A tyrosine on a loop of the target, a WbuC-type cupin fold metalloprotein from Zoogloea, offers a binder two things at once: an aromatic ring to lean against and a backbone available for hydrogen bonds. We follow a minibinder of 69 residues at this site. Structures and outcomes here are all computed: a predicted interface score decides each comparison, with no experiment behind it.

Target sequence: MSDFFLDAALLDELSARARDVPRLRAHHNLHDSPEAPAHRMLVAMEPGSYVRPHRHLDPNKAETIIVLRGRLGVLVFDDEGRLQAAREMAPGGAVIGYNIPPGVFHSIVCLAAGTLFIEAKAGPYAVPLDAEWGTWAPAEGEPGVAEALAAMGAAFSG

Starting binder: PEPTLAELVARFERMEAAGLNEEEFMVAVRSIHKEAKRGYRRVSSRGEKAEYRAFLDVLRKAFYALGVD

Folding the sequences together gives this model.
């Protein structure tokens, strides 16, 4: 594929990958390595995919997301896991994305098949610290994920 | 008893070769990484710490490829 243009074929392929894996999401990095100072990635996500509530403590790692297709819910939590805000995001909608500063716990829930977004934050890549995970919620792949996902989804009415 | 670095490296290599799906691989890597961090904290020599750092960097690259934020 052409590396210059982010086109429908790229996005469709990424969405197909997300549908075909148990995690129900897939990413495509636009930077060349984990060492790159600027990270941008496309992420395709399907209903049922679970993102553990988390935060980024590095003061340089505000996280920006813009939704390109579908519908994505964002949830913001306090340090004890209490829901502080929930918003639906979609292309052309009242909210199209977010810019969350370091230290703020958040998660996302896919609200429509074929949802896809671009994410940007500073590099280099670092493995999340233990303190960056929301301990009130299970890690991906652990028991309790279905219940946690359902609880987060309940913030979004049809 | 706590696994040695060599045992953790061997476990990672077996998991890479096993044909796991992404979620299974992520769960395995997360477990190995937790144990490697504990090992890093237990050892005191600069040489041993350097060996653990090198392996932790291998695991970091695996997490990066999985898209773990």
């Amino acid at each position: 594929m052409s590396d210059f243009f982010l086109d429908a074929a790229l996005l469709d392929e990424l969405s197909a990958r997300a549908r075909d894996v148990p995690r129900l999401r897939a990413h495509h990095n636009l930077h060349d390595s984990p060492e790159a100072p600027a990270h941008r990635m496309l992420v395709a996500m399907e209903p049922g995919s679970y993102v553990r509530p988390h935060r980024h403590l590095d003061p340089n790692k505000a996280e920006t997301i813009i939704v390109l297709r579908g519908r994505l819910g964002v949830l913001v939590f306090d340090d004890e896991g209490r829901l502080q805000a929930a918003r639906e995001m979609a292309p052309g909608g009242a909210v199209i994305g977010y810019n969350i500063p370091p230290g703020v716990f958040h998660s996302i829930v896919c609200l429509a098949a074929g949802t896809l977004f671009i994410e940007a934050k500073a590099g280099p890549y670092a493995v999340p610290l233990d303190a960056e995970w929301g301990t009130w919620a299970p890690a991906e792949g652990e028991p309790g994920v279905a219940e946690a996902l359902a609880a987060m989804g309940a913030a979004f009415s049809g | 008893p706590e696994p040695t670095l060599a045992e953790l490296v061997a476990r990672f290599e077996r998991m890479e070769a096993a044909g796991l799906n992404e979620e299974e691989f992520m769960v395995a890597v997360r477990s190995i990484h937790k144990e490697a961090k504990r090992g890093y904290r237990r050892v005191s020599s600069r040489g041993e710490k350097a060996e653990y750092r090198a392996f932790l960097d291998v695991l970091r690259k695996a997490f990066y490829a999985l898209g773990v934020d």

That tyrosine is target Y125, and binder R60, F63 and Y64 on helix 3 gather around it, along with V68 in the tail. The binder's helix 2 faces target R23, D130, E140 and G141. Every mutation is in the binder, and each mutant is built on and compared with the best design so far, which at first is the starting sequence.

R60G is strongly disfavored by the calculation. Binder R60 forms a salt bridge with target E35, hydrogen bonds to the backbone of target Y125, and lies against Y125 and V127. Glycine has no side chain for these jobs and only grazes the last two residues. Binder Y64 also loses its packing against target H31 and S33, so the damage appears to spread along the helix.

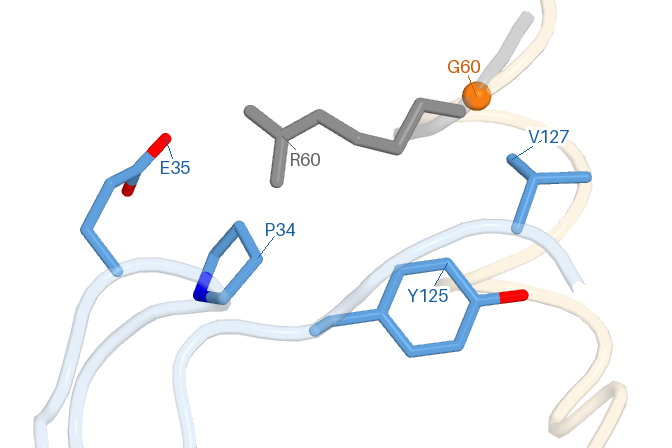
R60G near target P34, E35, Y125 and V127, with the old side chain in gray, the new residue in orange and the target's residues in blue. Throughout, dashed lines are the polar contacts of just the one model drawn; the text follows the consensus of the predictions, so the two can differ.

R30M, on helix 2, is far inferior by the score. The arginine donates a hydrogen bond to the backbone of target E140. Methionine is also long and flexible, but its side chain has neither a donor nor a charge to suit this acidic loop. That is a plausible cause, although the mutant cannot be placed reliably on the target.

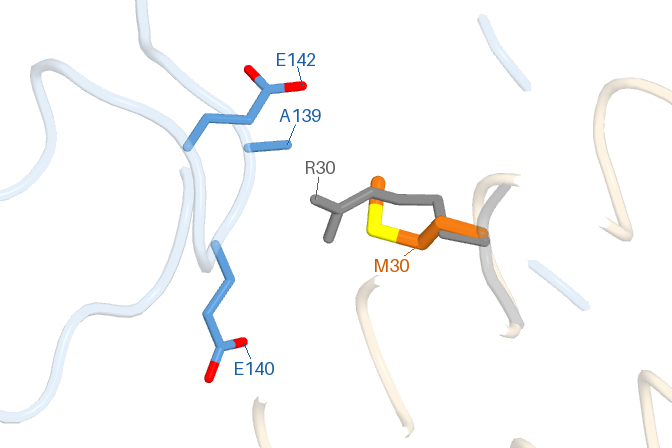
R30M overlaid on the earlier design's pose, beside target A139, E140 and E142.

With R60W, the calculation again disfavors the mutant by a wide margin. No trustworthy arrangement of the complex emerges. Tryptophan offers plenty of surface for target Y125 and V127, but cannot replace the salt bridge to target E35. Since both a tiny and a bulky replacement fare badly, the position probably needs arginine's combination of charge, reach and hydrogen bonding.

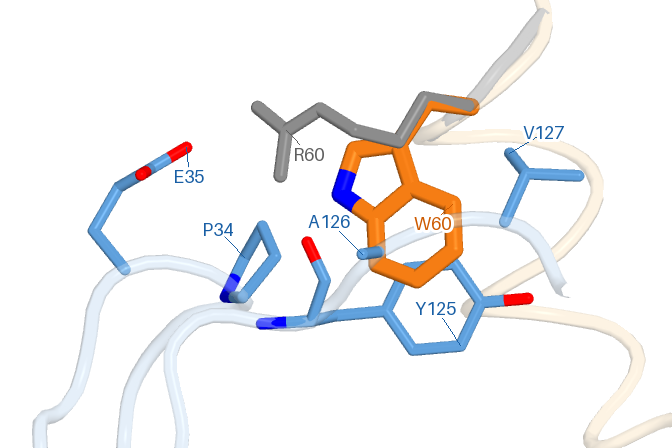
R60W superimposed on the earlier pose, with target P34, E35, Y125, A126 and V127.

The double mutant K61W+Y64F is much inferior by the score. Binder K61 only brushes target P34 and E35, whereas Y64 hydrogen bonds to target N29 and H31 and nestles against H31, S33, P34 and Y125. Phenylalanine keeps the ring but lacks the hydroxyl, an obvious suspect. Still, the mutant's placement is uncertain, and the bulky W61 could share the blame.

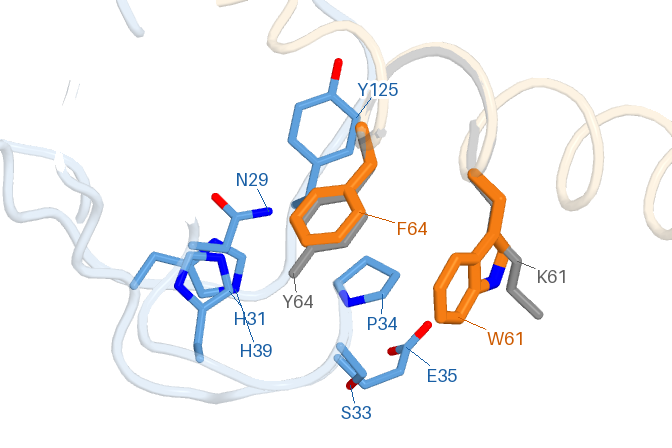
K61W+Y64F among target N29, H31, S33, P34, E35, H39 and Y125.

Y64L+L66D is heavily disfavored by the calculation. Leucine at 64 gives up both ring and hydroxyl. Aspartate introduces a charge at 66, where the binder's backbone had hydrogen bonded to target R23. With no dependable structure and two simultaneous changes, this mutant alone cannot tell us which matters more.

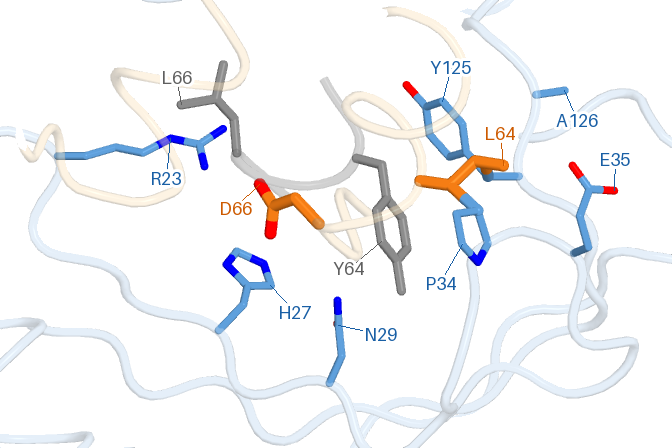
Y64L+L66D with nearby target residues, including R23, H27, N29, P34 and Y125.

By the score, V27A is inferior. Binder V27 makes only glancing contact with target E140 and G141, and alanine makes no consistent contact. Around it, binder M26 shifts from target E140 to R23, while binder R30 loses its hydrogen bond and approaches the positive charge of that same arginine. Binder V68 also leaves target W133. The valine may therefore help hold other residues in position.

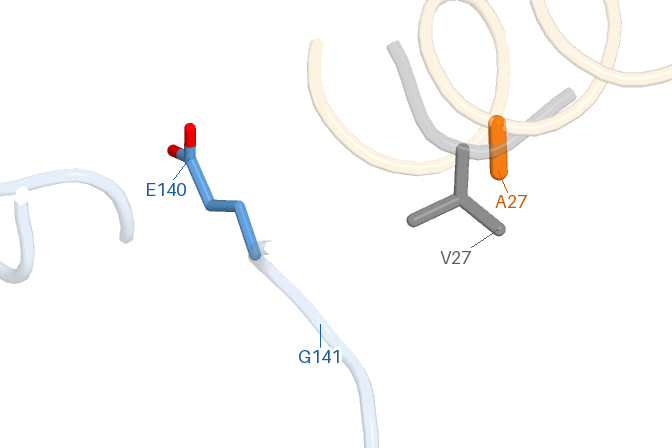
V27A opposite target E140 and G141.

The calculation strongly disfavors Y64I+V68S. Isoleucine cannot reproduce the tyrosine's hydrogen bonds, and serine shrinks the nonpolar surface that binder V68 sets against target P128 and W133. Either loss could matter, but the predicted complex is too uncertain to show what contacts survive.

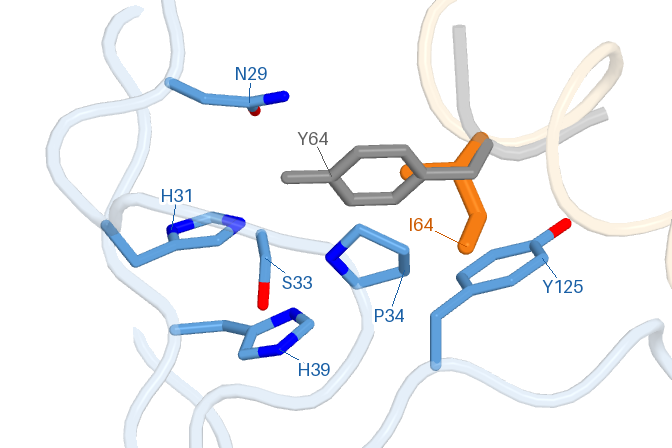
Y64I laid onto the earlier pose, near target N29, H31, S33, P34, H39 and Y125.

N21D is about level with the best design so far by the score. Both asparagine and aspartate rest against target P22 from the loop before helix 2, and binder E22 gains some packing against target R23. The two side chains have similar shapes, and this contact seems indifferent to the added charge. The mutation is not carried forward.

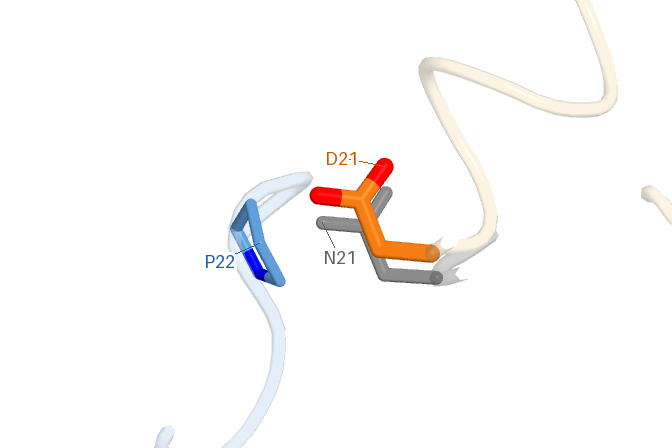
N21D next to target P22.

N21I+Y64W comes out far inferior by the score. Isoleucine replaces the polar residue beside target P22, while tryptophan puts a larger ring, with a differently placed donor, where tyrosine reached target N29 and H31. The mutant has no reliable docking geometry. Every mutant lacking Y64 has fared badly, which implicates that position, though each also carries a second mutation.

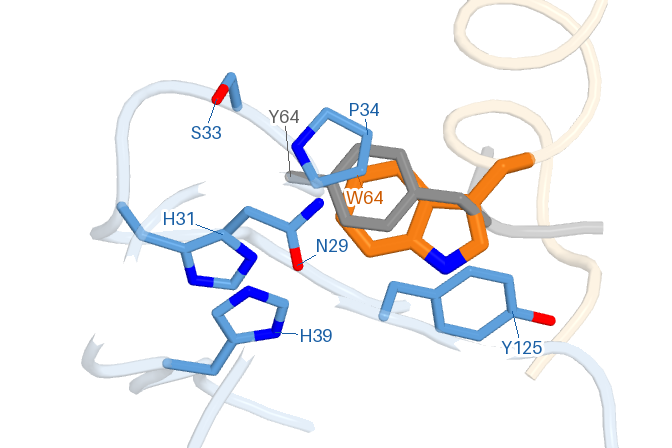
Y64W surrounded by target N29, H31, S33, P34, H39 and Y125.

M26L is favored by the calculation and becomes the best design so far. Methionine and leucine both lie against target E140, so the contacts do not explain the gain. Leucine has fewer rotatable bonds and suits a helix well, and it may simply present a steadier surface. Later mutants carry L26.

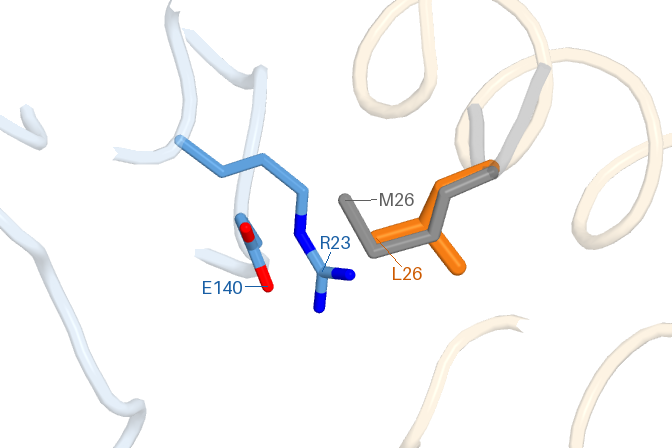
M26L alongside target R23 and E140.

Against this new reference, A65Y+L66T is greatly inferior by the score. Binder A65 just reaches target H27, and the much larger tyrosine only skims H27 and P34. T66 keeps the backbone hydrogen bond to target R23, but binder E22 loses its salt bridge to that residue. Added bulk or threonine's poor helix propensity might disturb this region, and the pair does not separate those explanations.

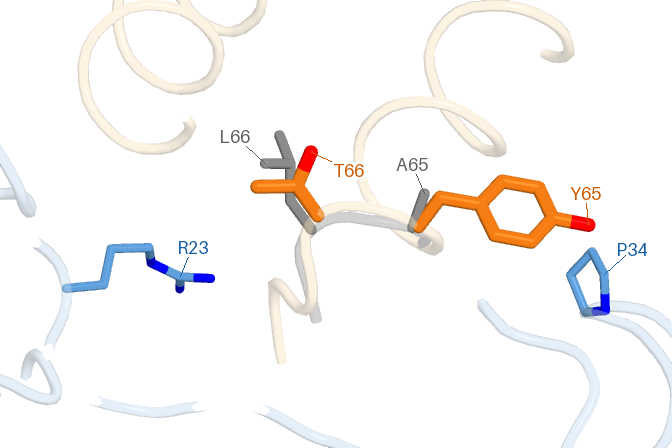
A65Y+L66T with target R23 and P34.

On its own, L66D is sharply disfavored by the calculation. Binder L66 hydrogen bonds to target R23 through its backbone, so its side chain might look replaceable, yet the mutant finds no convincing placement. Both aspartate and threonine are more polar than leucine and less suited to a helix. Leucine may support the end of helix 3 in a shape that fits the target.

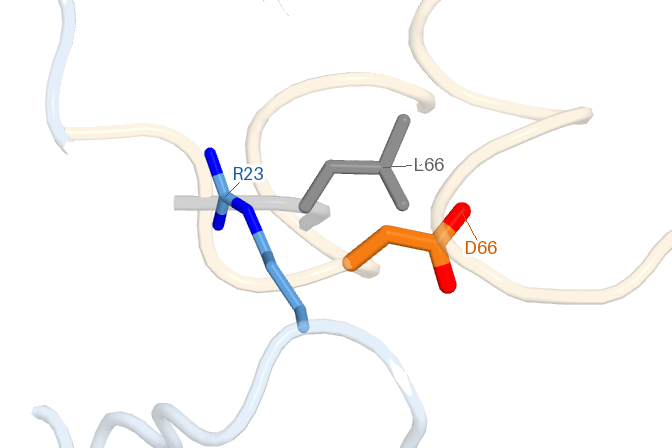
L66D beside target R23.

F63I is inferior by the score. The phenylalanine ring spans target Y125 and V127, while isoleucine reaches only V127. Contacts also shift elsewhere: binder R30 gains a salt bridge to target E140 and contact with W133, and binder G67 gains a backbone hydrogen bond to target R23. Meanwhile binder E22 loses its salt bridge, and L26 and V27 lose contact with target E140 and G141, respectively. The new interactions apparently do not repay these losses.

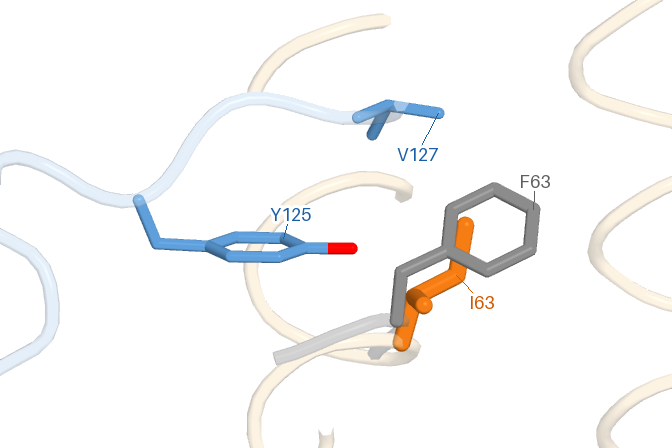
F63I facing target Y125 and V127.

The calculation disfavors L26S by a large margin. Leucine covers part of target E140, whereas the small, polar serine keeps no lasting contact with the target. The salt bridge from binder E22 and the hydrogen bond from binder R30 disappear too. The order of leucine, then methionine, then serine suggests that position 26 needs a substantial nonpolar side chain of suitable shape.

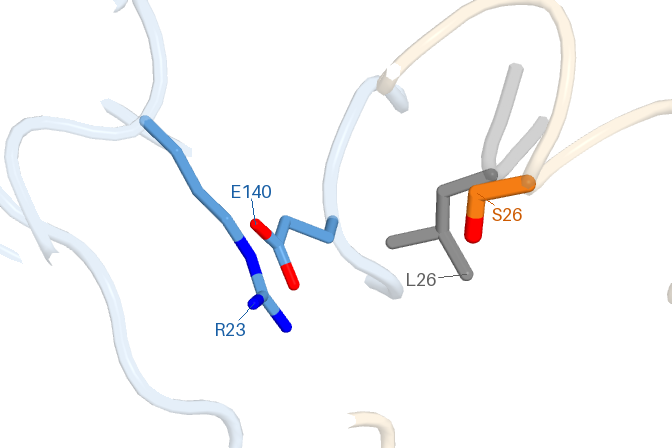
L26S near target R23 and E140.

E23L is superior by the score and joins M26L in the best design so far. Binder E23 touches target G141 but sits close to the like charge of target E140. Leucine removes that repulsion and packs more broadly, against target P22, R23, E140 and G141. Both effects probably help, since even charged residues have carbon stretches that a nonpolar neighbor can cover. The gain comes despite binder D69 lying near target E63.

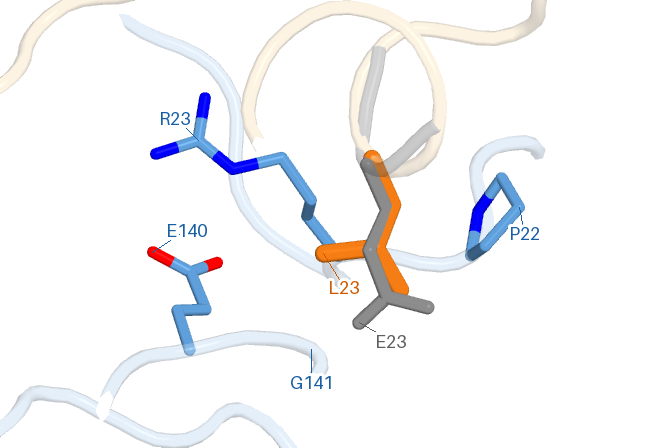
E23L with target P22, R23, E140 and G141.

E22D+D69N is favored by the calculation, and both mutations are kept. The shorter D22 trades a salt bridge with target R23 for a hydrogen bond to its backbone and packing against target V21 and R23. Binder L26 now reaches R23 too, while binder L23 leaves target P22. At the tail, D69 had paired with target K121 but also lay near the acidic target E63 and E119. Neutral N69 gives up both attraction and repulsion and rests against target H54. Either mutation, or both, could account for the improvement.

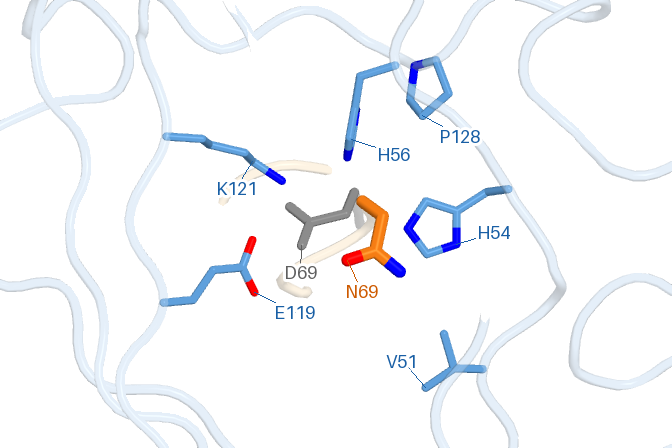
D69N among target V51, H54, H56, E119, K121 and P128.

The best design overall is E22D+E23L+M26L+D69N. It is far superior to the start by the score, and its interface is predicted with confidence.

Final binder: PEPTLAELVARFERMEAAGLNDLEFLVAVRSIHKEAKRGYRRVSSRGEKAEYRAFLDVLRKAFYALGVN

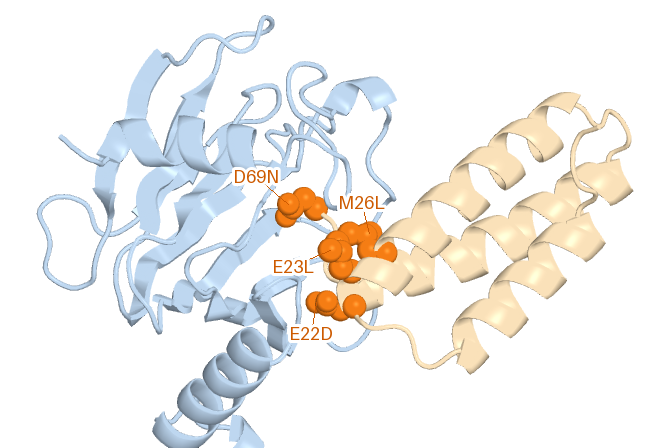
The whole final complex, with the target in pale blue, the binder in pale orange and the side chains that differ from the start as orange spheres.

The predictions favor a binder that holds the target's Y125 loop with helix 3. This means arginine at 60 to reach target E35 and the Y125 backbone, phenylalanine at 63 to span target Y125 and V127, and probably tyrosine at 64 for target N29 and H31, although that position is only varied in pairs. Leucine is preferred at 66, even though its hydrogen bond comes from the backbone.

On helix 2, they favor leucines at 23 and 26 against target R23 and E140, a supporting valine at 27, and arginine at 30 for the backbone of target E140. Aspartate at 22 and asparagine at 69 are favored as a pair. The changes to avoid, by these predictions, are removing the arginine at 30 or 60, shrinking the side chains at 26, 27 or 63, and placing an acid at 23 or 66.